A minibinder against the Doc toxin (death on curing protein) from Chloroflexota

The target is the Doc toxin, also called death on curing protein, from Chloroflexota; the sequence used may be one domain of it.

Target sequence: MVSLSPASIVVIPFPFSDLSGTKLRPALVLAETGHDDWLLCQITSNAYIDPAAVRLTNAELSKGSLNTVSFARPMKLFTANIDLITKRVAVLKDETFKNILTAIIESLQENVPK

Starting design, a 92-residue minibinder: RLEKLLKLLEKYIRFVLSLLGVDEDNVSVDIEVYEDDDGIAVLAALSMKDKDGNKYFSAITAEYKDGVITVNVKVFDAKTGKLLASLTVEEQ

Modelled complex:
């Protein structure tokens, strides 16, 4: 059994909304949420209309590789059960992971009541 | 080693179709390859529909690492996302 850790980039199967197909998608692991569920950040090859996207190339990785230039979307968070995680394909460098966490935190802090 | 992994992937795709009673005409497949310092993996995502209209998706991994080939197969109910079956096999 392989332990999952924050800063890992994983691949998971994403079925289309009409269930006509399923595509493999990367995601960034942020935190364990209990009951084998994990909080993840969407990764996409197309950061169209996302001003908060963080660009990822192999230079941002401490391990593994990405097949293409990718973008982490700090505003696109979701949960998934560990059973959906197909493979860990990369790990972010500490600095890059901190930058993404900071973007998420700053976005949330903008909405703290005064 | 990629060729052997792809052959294993095809074998286990066929296994999943047979297990679920799904015709080849009712399957779609997305395949990706990942290679790093540690090894090489071929991943498949499948969408499937059986004769009764039940829908499933599957993730299949064939990975070569440290001289060992491991195949993992997971099948999910497409409507609920619930894991229906899981298999891990060490191939030679």
């Amino acid at each position: 059994m392989v332990s999952l850790s924050p800063a890992s980039i994983v691949v998971i199967p994403f079925p289309f909304s009409d269930l006509s197909g399923t595509k493999l998608r990367p995601a960034l692991v942020l935190a364990e949420t209990g009951h084998d569920d994990w909080l993840l950040c969407q990764i996409t090859s197309n950061a169209y209309i996302d001003p908060a996207a963080v660009r990822l190339t192999n230079a941002e990785l401490s391990k593994g590789s990405l097949n293409t230039v990718s973008f982490a979307r700090p505003m696109k968070l979701f949960t998934a059960n560990i059973d959906l995680i197909t493979k860990r394909v990369a790990v972010l460098k500490d600095e890059t992971f901190k930058n993404i966490l900071t973007a998420i935190i700053e976005s949330l802090q903008e909405n703290v009541p005064k | 080693r990629l060729e052997k992994l792809l052959k294993l992937l095809e074998k286990y795709i066929r296994f999943v179709l047979s297990l679920l009673g799904v015709d080849e005409d009712n399957v779609s497949v997305d395949i990706e390859v990942y290679e790093d310092d540690d090894g090489i993996a071929v991943l498949a995502a499948l969408s499937m529909k059986d004769k009764d209209g039940n829908k499933y998706f599957s993730a299949i991994t064939a990975e070569y690492k440290d001289g060992v080939i491991t195949v993992n197969v997971k099948v999910f109910d497409a409507k609920t996302g619930k894991l229906l079956a899981s298999l891990t096999v060490e191939e030679q």

Every structure and every outcome below was computed, not measured, so "better" and "worse" refer to predicted binding and not to a laboratory affinity.

1. Grafting V33S + E63Q onto the starting design was predicted to loosen its grip on the target badly. Val33, on the binder's first strand, had made a backbone hydrogen bond to the target's Asn67, and Glu63, on the third strand, had formed a salt bridge with the target's Lys87. The variant could not be placed on the target with confidence, so its new contacts are unknown. Gln63 is neutral and cannot replace the salt bridge, which probably hurt, but the two swaps were not separated. The starting design stayed the running best.

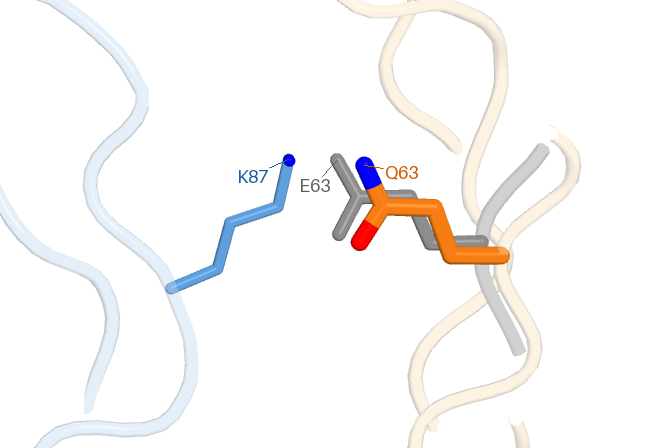
Close-up of E63Q beside the target's Lys87, with the old side chain in gray, the new one in orange and the target in blue. Throughout, dashed lines are the polar contacts of just the one model drawn; only those that persist from model to model count as bonds in the text.

2. S86R was expected to improve binding. Ser86, on the binder's fifth strand, had no steady contact with the target. Arg86 formed a salt bridge with the target's Asp83, and the binder's Lys74 gained a hydrogen bond to the backbone of Ile85 nearby. The likely reason is simple charge pairing, a positive side chain placed where the target offers a negative one. S86R was carried forward in the new running best.

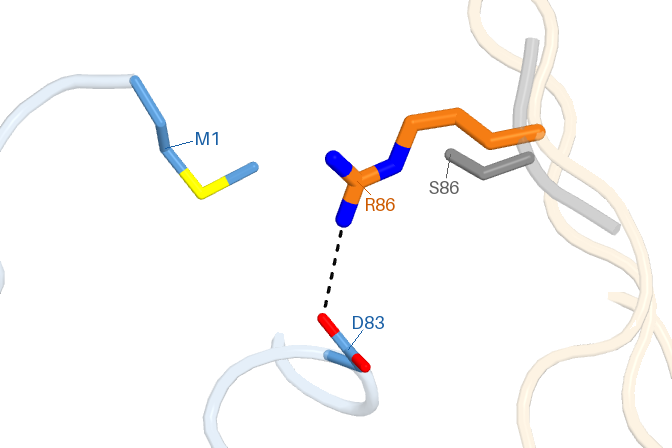
Close-up of S86R with the target's Met1 and Asp83.

3. With A78G + K79R introduced into the binder, predicted binding to the target stayed about the same. Both positions lie in a loop near the target's Leu19. Ala78 had packed against that leucine, while Gly78, with no side chain, made only slight contact; Arg79 grazed it where Lys79 had made no steady contact. Elsewhere, the binder's Asp30 gained a salt bridge with Lys23, and Lys55 gained a hydrogen bond to the backbone of Asp18. These gains may have offset the lost packing. The running best was kept.

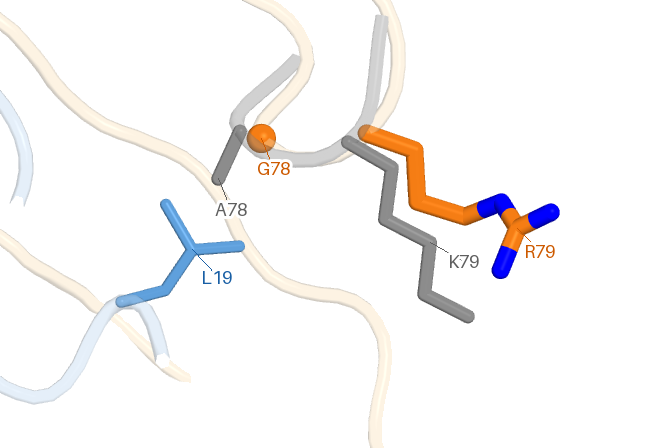
Close-up of A78G + K79R with the target's Leu19.

4. For binding to the target, E32R + R86K was harmful, by prediction. Glu32, on the first strand, had packed against the target's Leu24. Arg32 still did, but it brought a positive charge close to the target's Lys23, and that repulsion probably counted against it. Lys86 meanwhile lost the salt bridge that Arg86 had made with Asp83, despite carrying the same charge. The design cannot say which swap cost more. Neither was kept.

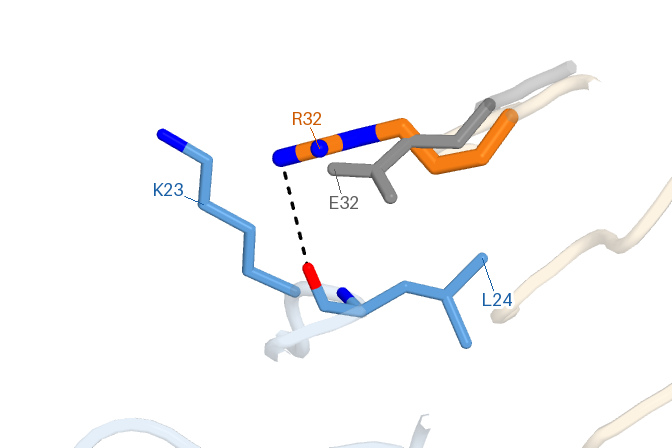
Close-up of E32R with the target's Lys23 and Leu24.

5. Regarding the target, the I31T + S47A + T61V variant was predicted to be as good a binder as the running best. On the first strand, residue 31 made only slight contact with the target's Leu24 before and after. On the second, Ser47 had made hydrogen bonds to Thr22 and to the backbone of Gly21 and Thr22; Ala47 kept only packing against those two residues. On the third, Thr61 had scarcely met the target's Thr86, while Val61 packed against it. Val61's added nonpolar contact may have balanced the lost hydrogen bonds. The running best did not change.

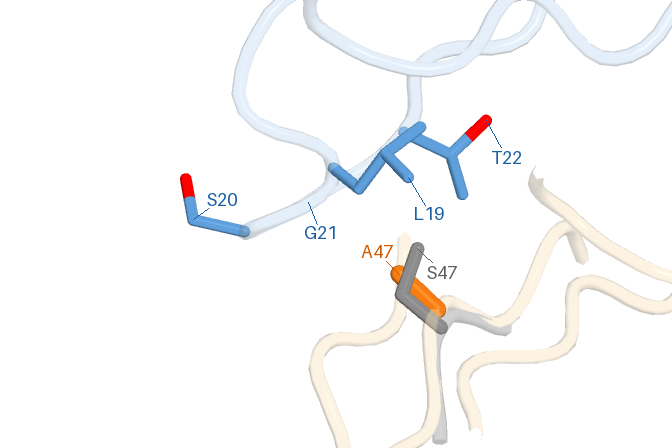
Close-up of S47A with the target's Leu19, Ser20, Gly21 and Thr22.

6. Grafting A45V + F57Y onto the running best was predicted to loosen its grip on the target severely. Val45, on the second strand, packed against the target's Thr22 and Leu24 just as Ala45 had. On the third strand, Tyr57 kept Phe57's contacts with Pro13, Thr22 and Leu84 but lost Pro15. Farther off, Asp30 lost its hydrogen bond to the backbone of Leu24, and Val33 its backbone bond to Asn67. Tyrosine's polar hydroxyl may suit this largely nonpolar patch poorly, though the pair was tested only together. Both swaps were dropped.

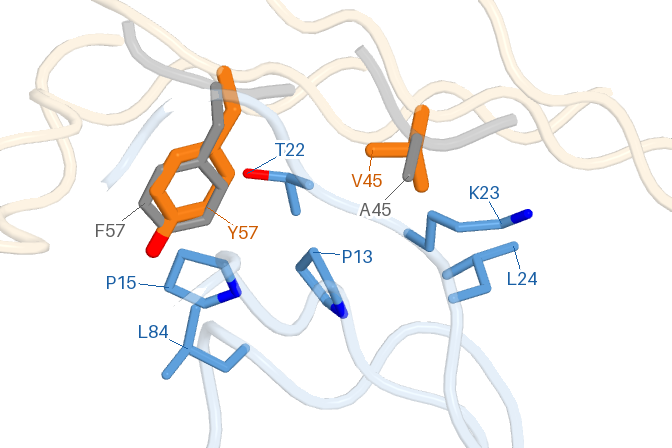
Close-up of A45V + F57Y with the target's Pro13, Pro15, Thr22, Lys23, Leu24 and Leu84.

7. A44R + F57V + K74R was expected to weaken binding greatly. Ala44, on the second strand, had made only slight contact with the target's Leu24. Phe57 had covered Pro13, Pro15, Thr22 and Leu84, and Lys74, on the fourth strand, had made hydrogen bonds to the backbone of Asp83 and Ile85. No reliable placement emerged for the variant, so what replaced these contacts is unknown. Val57 is much smaller than phenylalanine and probably covers less of the patch, but any of the three swaps could be responsible. The running best stood.

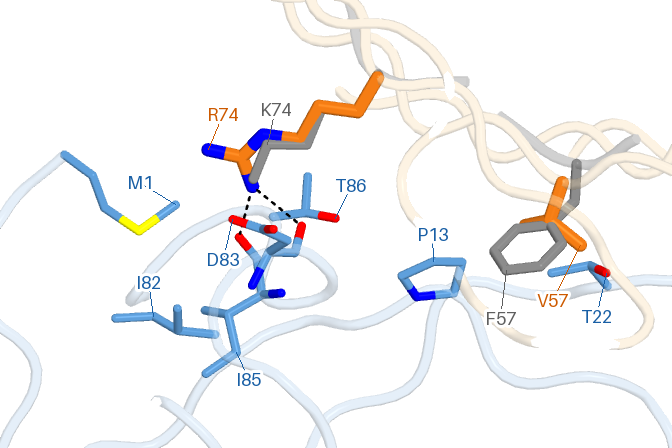
Close-up of F57V + K74R with the target's Met1, Pro13, Thr22, Ile82, Asp83, Ile85 and Thr86.

8. With S47A alone introduced into the binder, predicted binding to the target weakened. As in the fifth design, Ala47 packed against Gly21 and Thr22 but lost serine's hydrogen bonds, because its side chain has no polar group. Ala45 gained packing against Pro13, while Ala59 lost its packing against Thr86 and Lys74 its hydrogen bond to the backbone of Ile85. Without I31T and T61V alongside, the swap carried a cost. Ser47 was retained.

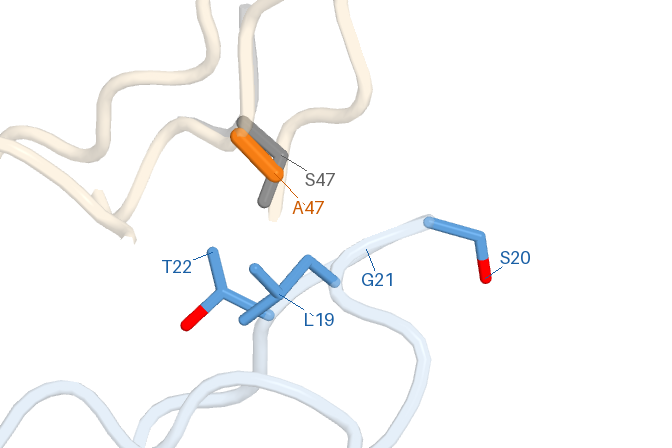
Close-up of S47A, tested alone, with the target's Leu19, Ser20, Gly21 and Thr22.

9. For binding to the target, E32V + K55H + T61V was beneficial, by prediction. Val32 packed against the target's Leu24 as Glu32 had, and His55, on the third strand, packed against Leu19 as Lys55 had. The visible change was at position 61, where valine again packed against Thr86. More nonpolar contact there may have helped, though the three swaps were not tested apart. All three joined S86R in the new running best.

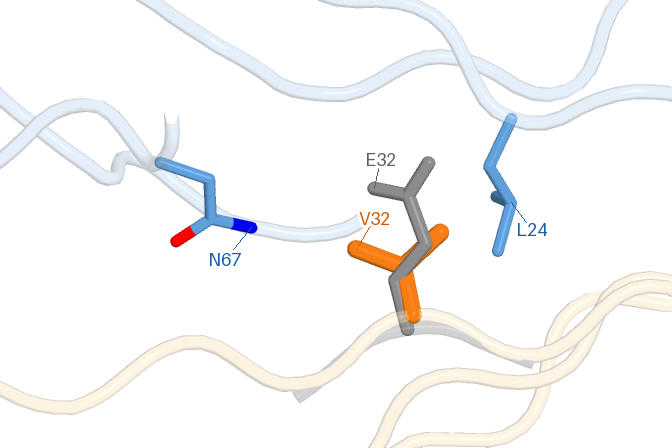
Close-up of E32V with the target's Leu24 and Asn67.

10. Regarding the target, the S47A + F57M variant was predicted to be a better binder than the running best. Ala47 again gave up serine's hydrogen bonds and kept its packing against Gly21 and Thr22. Met57 stayed on Pro13 and Pro15 but lost Leu84, and Ala45 lost its packing against Thr22. The listed contacts shrank, so they do not explain the gain. S47A alone had looked unfavorable in an earlier background, which points toward F57M without proving it. Both swaps were carried forward.

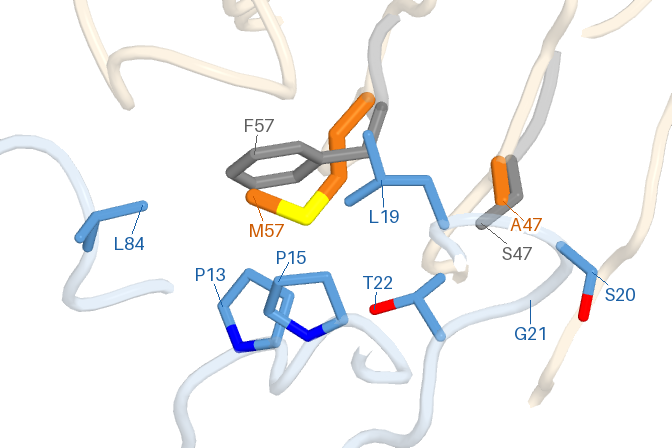
Close-up of S47A + F57M with the target's Pro13, Pro15, Leu19, Ser20, Gly21, Thr22 and Leu84.

11. Grafting E35M + K74E onto the running best was predicted to loosen its grip on the target. Met35, on the first strand, kept the backbone hydrogen bond to the target's Ser65. Glu74 lost lysine's hydrogen bonds to the backbone of Asp83 and Ile85 and made only slight contact with Asp83. Putting a negative side chain near that aspartate probably hurt, though E35M was never tested alone. Glu35 and Lys74 stayed.

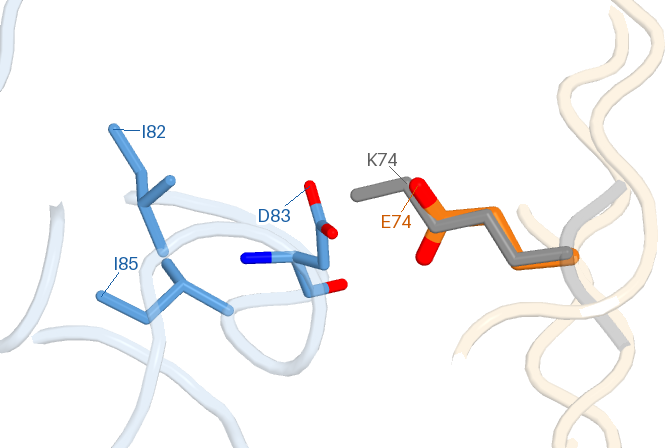
Close-up of K74E with the target's Ile82, Asp83 and Ile85.

12. D36N + E63W was expected to weaken binding greatly. Asp36, on the first strand, had made only slight contact with the target's Gly64 and Ser65, while Glu63 had held its salt bridge with Lys87. The altered complex could not be modelled with confidence. Tryptophan, like the glutamine tried in the first design, has no negative charge to offer Lys87, which is a plausible cause, but D36N came with it. The running best was unchanged.

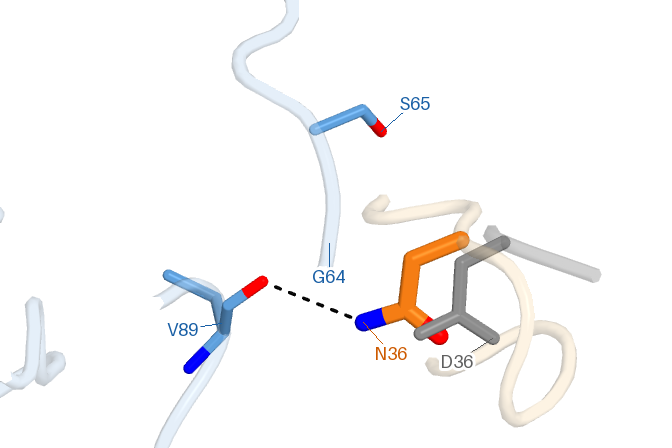
Close-up of D36N with the target's Gly64, Ser65 and Val89.

13. With E35R + K79R introduced into the binder, predicted binding to the target stayed about the same. Arg35 kept the backbone hydrogen bond to Ser65, and Arg79 packed against Leu19 as Lys79 had. Lysine and arginine carry the same charge, so little change at position 79 is unsurprising. Neither swap was adopted.

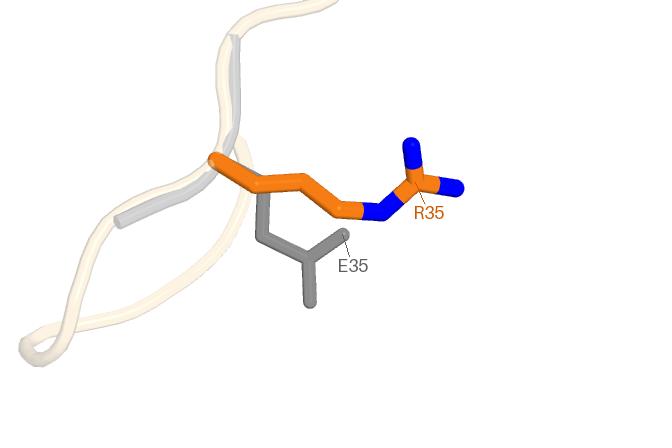
Close-up of E35R, tested with K79R, with no target residue close enough to be drawn.

14. For binding to the target, E35R alone was inconsequential, by prediction. The contact with Ser65 was again unchanged. It comes from the binder's backbone, so reversing the side chain's charge probably left it undisturbed. Glu35 remained in the running best.

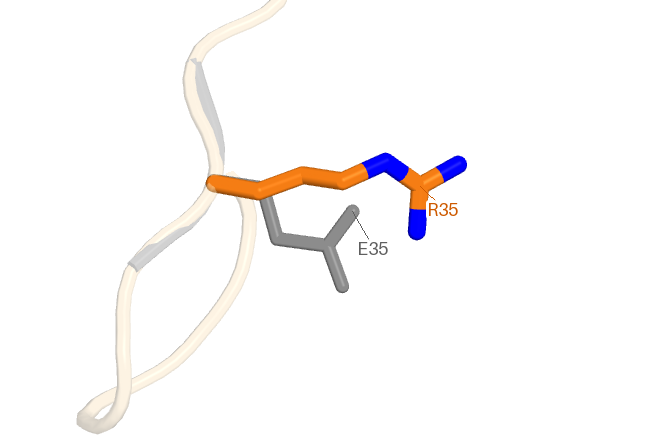
Close-up of E35R, tested alone, with no target residue close enough to be drawn.

15. Regarding the target, the A59T + K79R variant was predicted to be a better binder than the running best. Ala59, on the third strand, had made only slight contact with the target's Pro13 and Thr86; Thr59 packed against both. Arg79, in its loop, made less contact with Leu19 than Lys79 had. Threonine's larger side chain probably accounts for the added packing, and K79R had shown no benefit in two earlier pairings, so A59T is the likelier source of the gain. Both swaps entered the new running best.

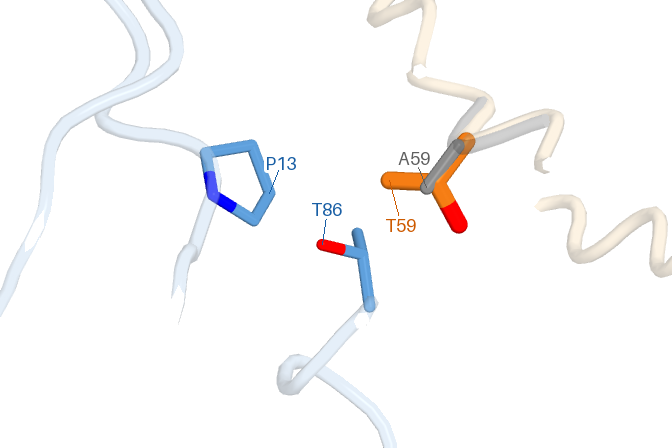
Close-up of A59T with the target's Pro13 and Thr86.

16. Grafting S28T onto the running best was predicted to leave its grip on the target unchanged. Ser28, on the first strand, had made only slight contact with Ser20 and Gly21. Thr28 gained a hydrogen bond to the backbone of Ser20, yet the prediction did not improve, and the contacts do not show why. Ser28 was kept.

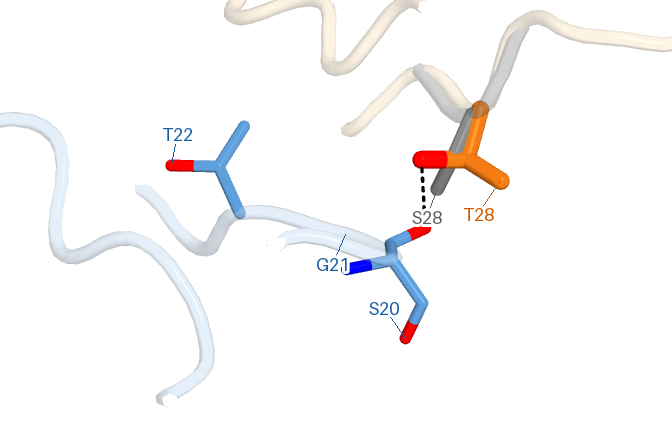
Close-up of S28T with the target's Ser20, Gly21 and Thr22.

The overall best was therefore the fifteenth design, carrying E32V + S47A + K55H + F57M + A59T + T61V + K79R + S86R. It was predicted to bind far better than the starting design.

Final design: RLEKLLKLLEKYIRFVLSLLGVDEDNVSVDIVVYEDDDGIAVLAALAMKDKDGNHYMSTIVAEYKDGVITVNVKVFDARTGKLLARLTVEEQ

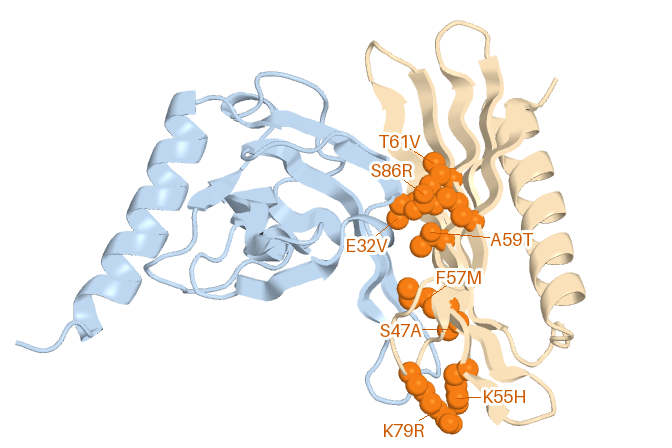
The whole final complex, with the target in pale blue, the binder in pale orange and the side chains that differ from the start as orange spheres.

What the predictions favor on this target is a mostly nonpolar center with matched charges around it. The binder's third strand carries much of that center. Position 57 faces Pro13 and Pro15 and favored the flexible, nonpolar methionine; tyrosine and valine each appeared in much weaker designs, though always with other swaps. Positions 59 and 61 favored side chains large enough to pack against Thr86, threonine and valine here, again with partners present.

At the edges, charge matters. Arg86 opposite Asp83 is the clearest lesson, since it helped on its own. Glu63 opposite Lys87 is worth keeping, as both neutral replacements came in designs that fared far worse. Lys74 should probably stay too: arginine and glutamate there both accompanied losses, and glutamate sets a negative charge near Asp83. At position 32, beside Leu24 and Lys23, a nonpolar side chain looks safer than a positive one.

Some positions ask for less. Position 35 contacts Ser65 through its backbone and tolerated arginine. Position 47 depends on context: alanine was unfavorable alone, neutral in one combination and part of a gain in another. Above all, avoid removing a charge that is already paired, placing like charges together, or counting on one extra hydrogen bond to improve the prediction.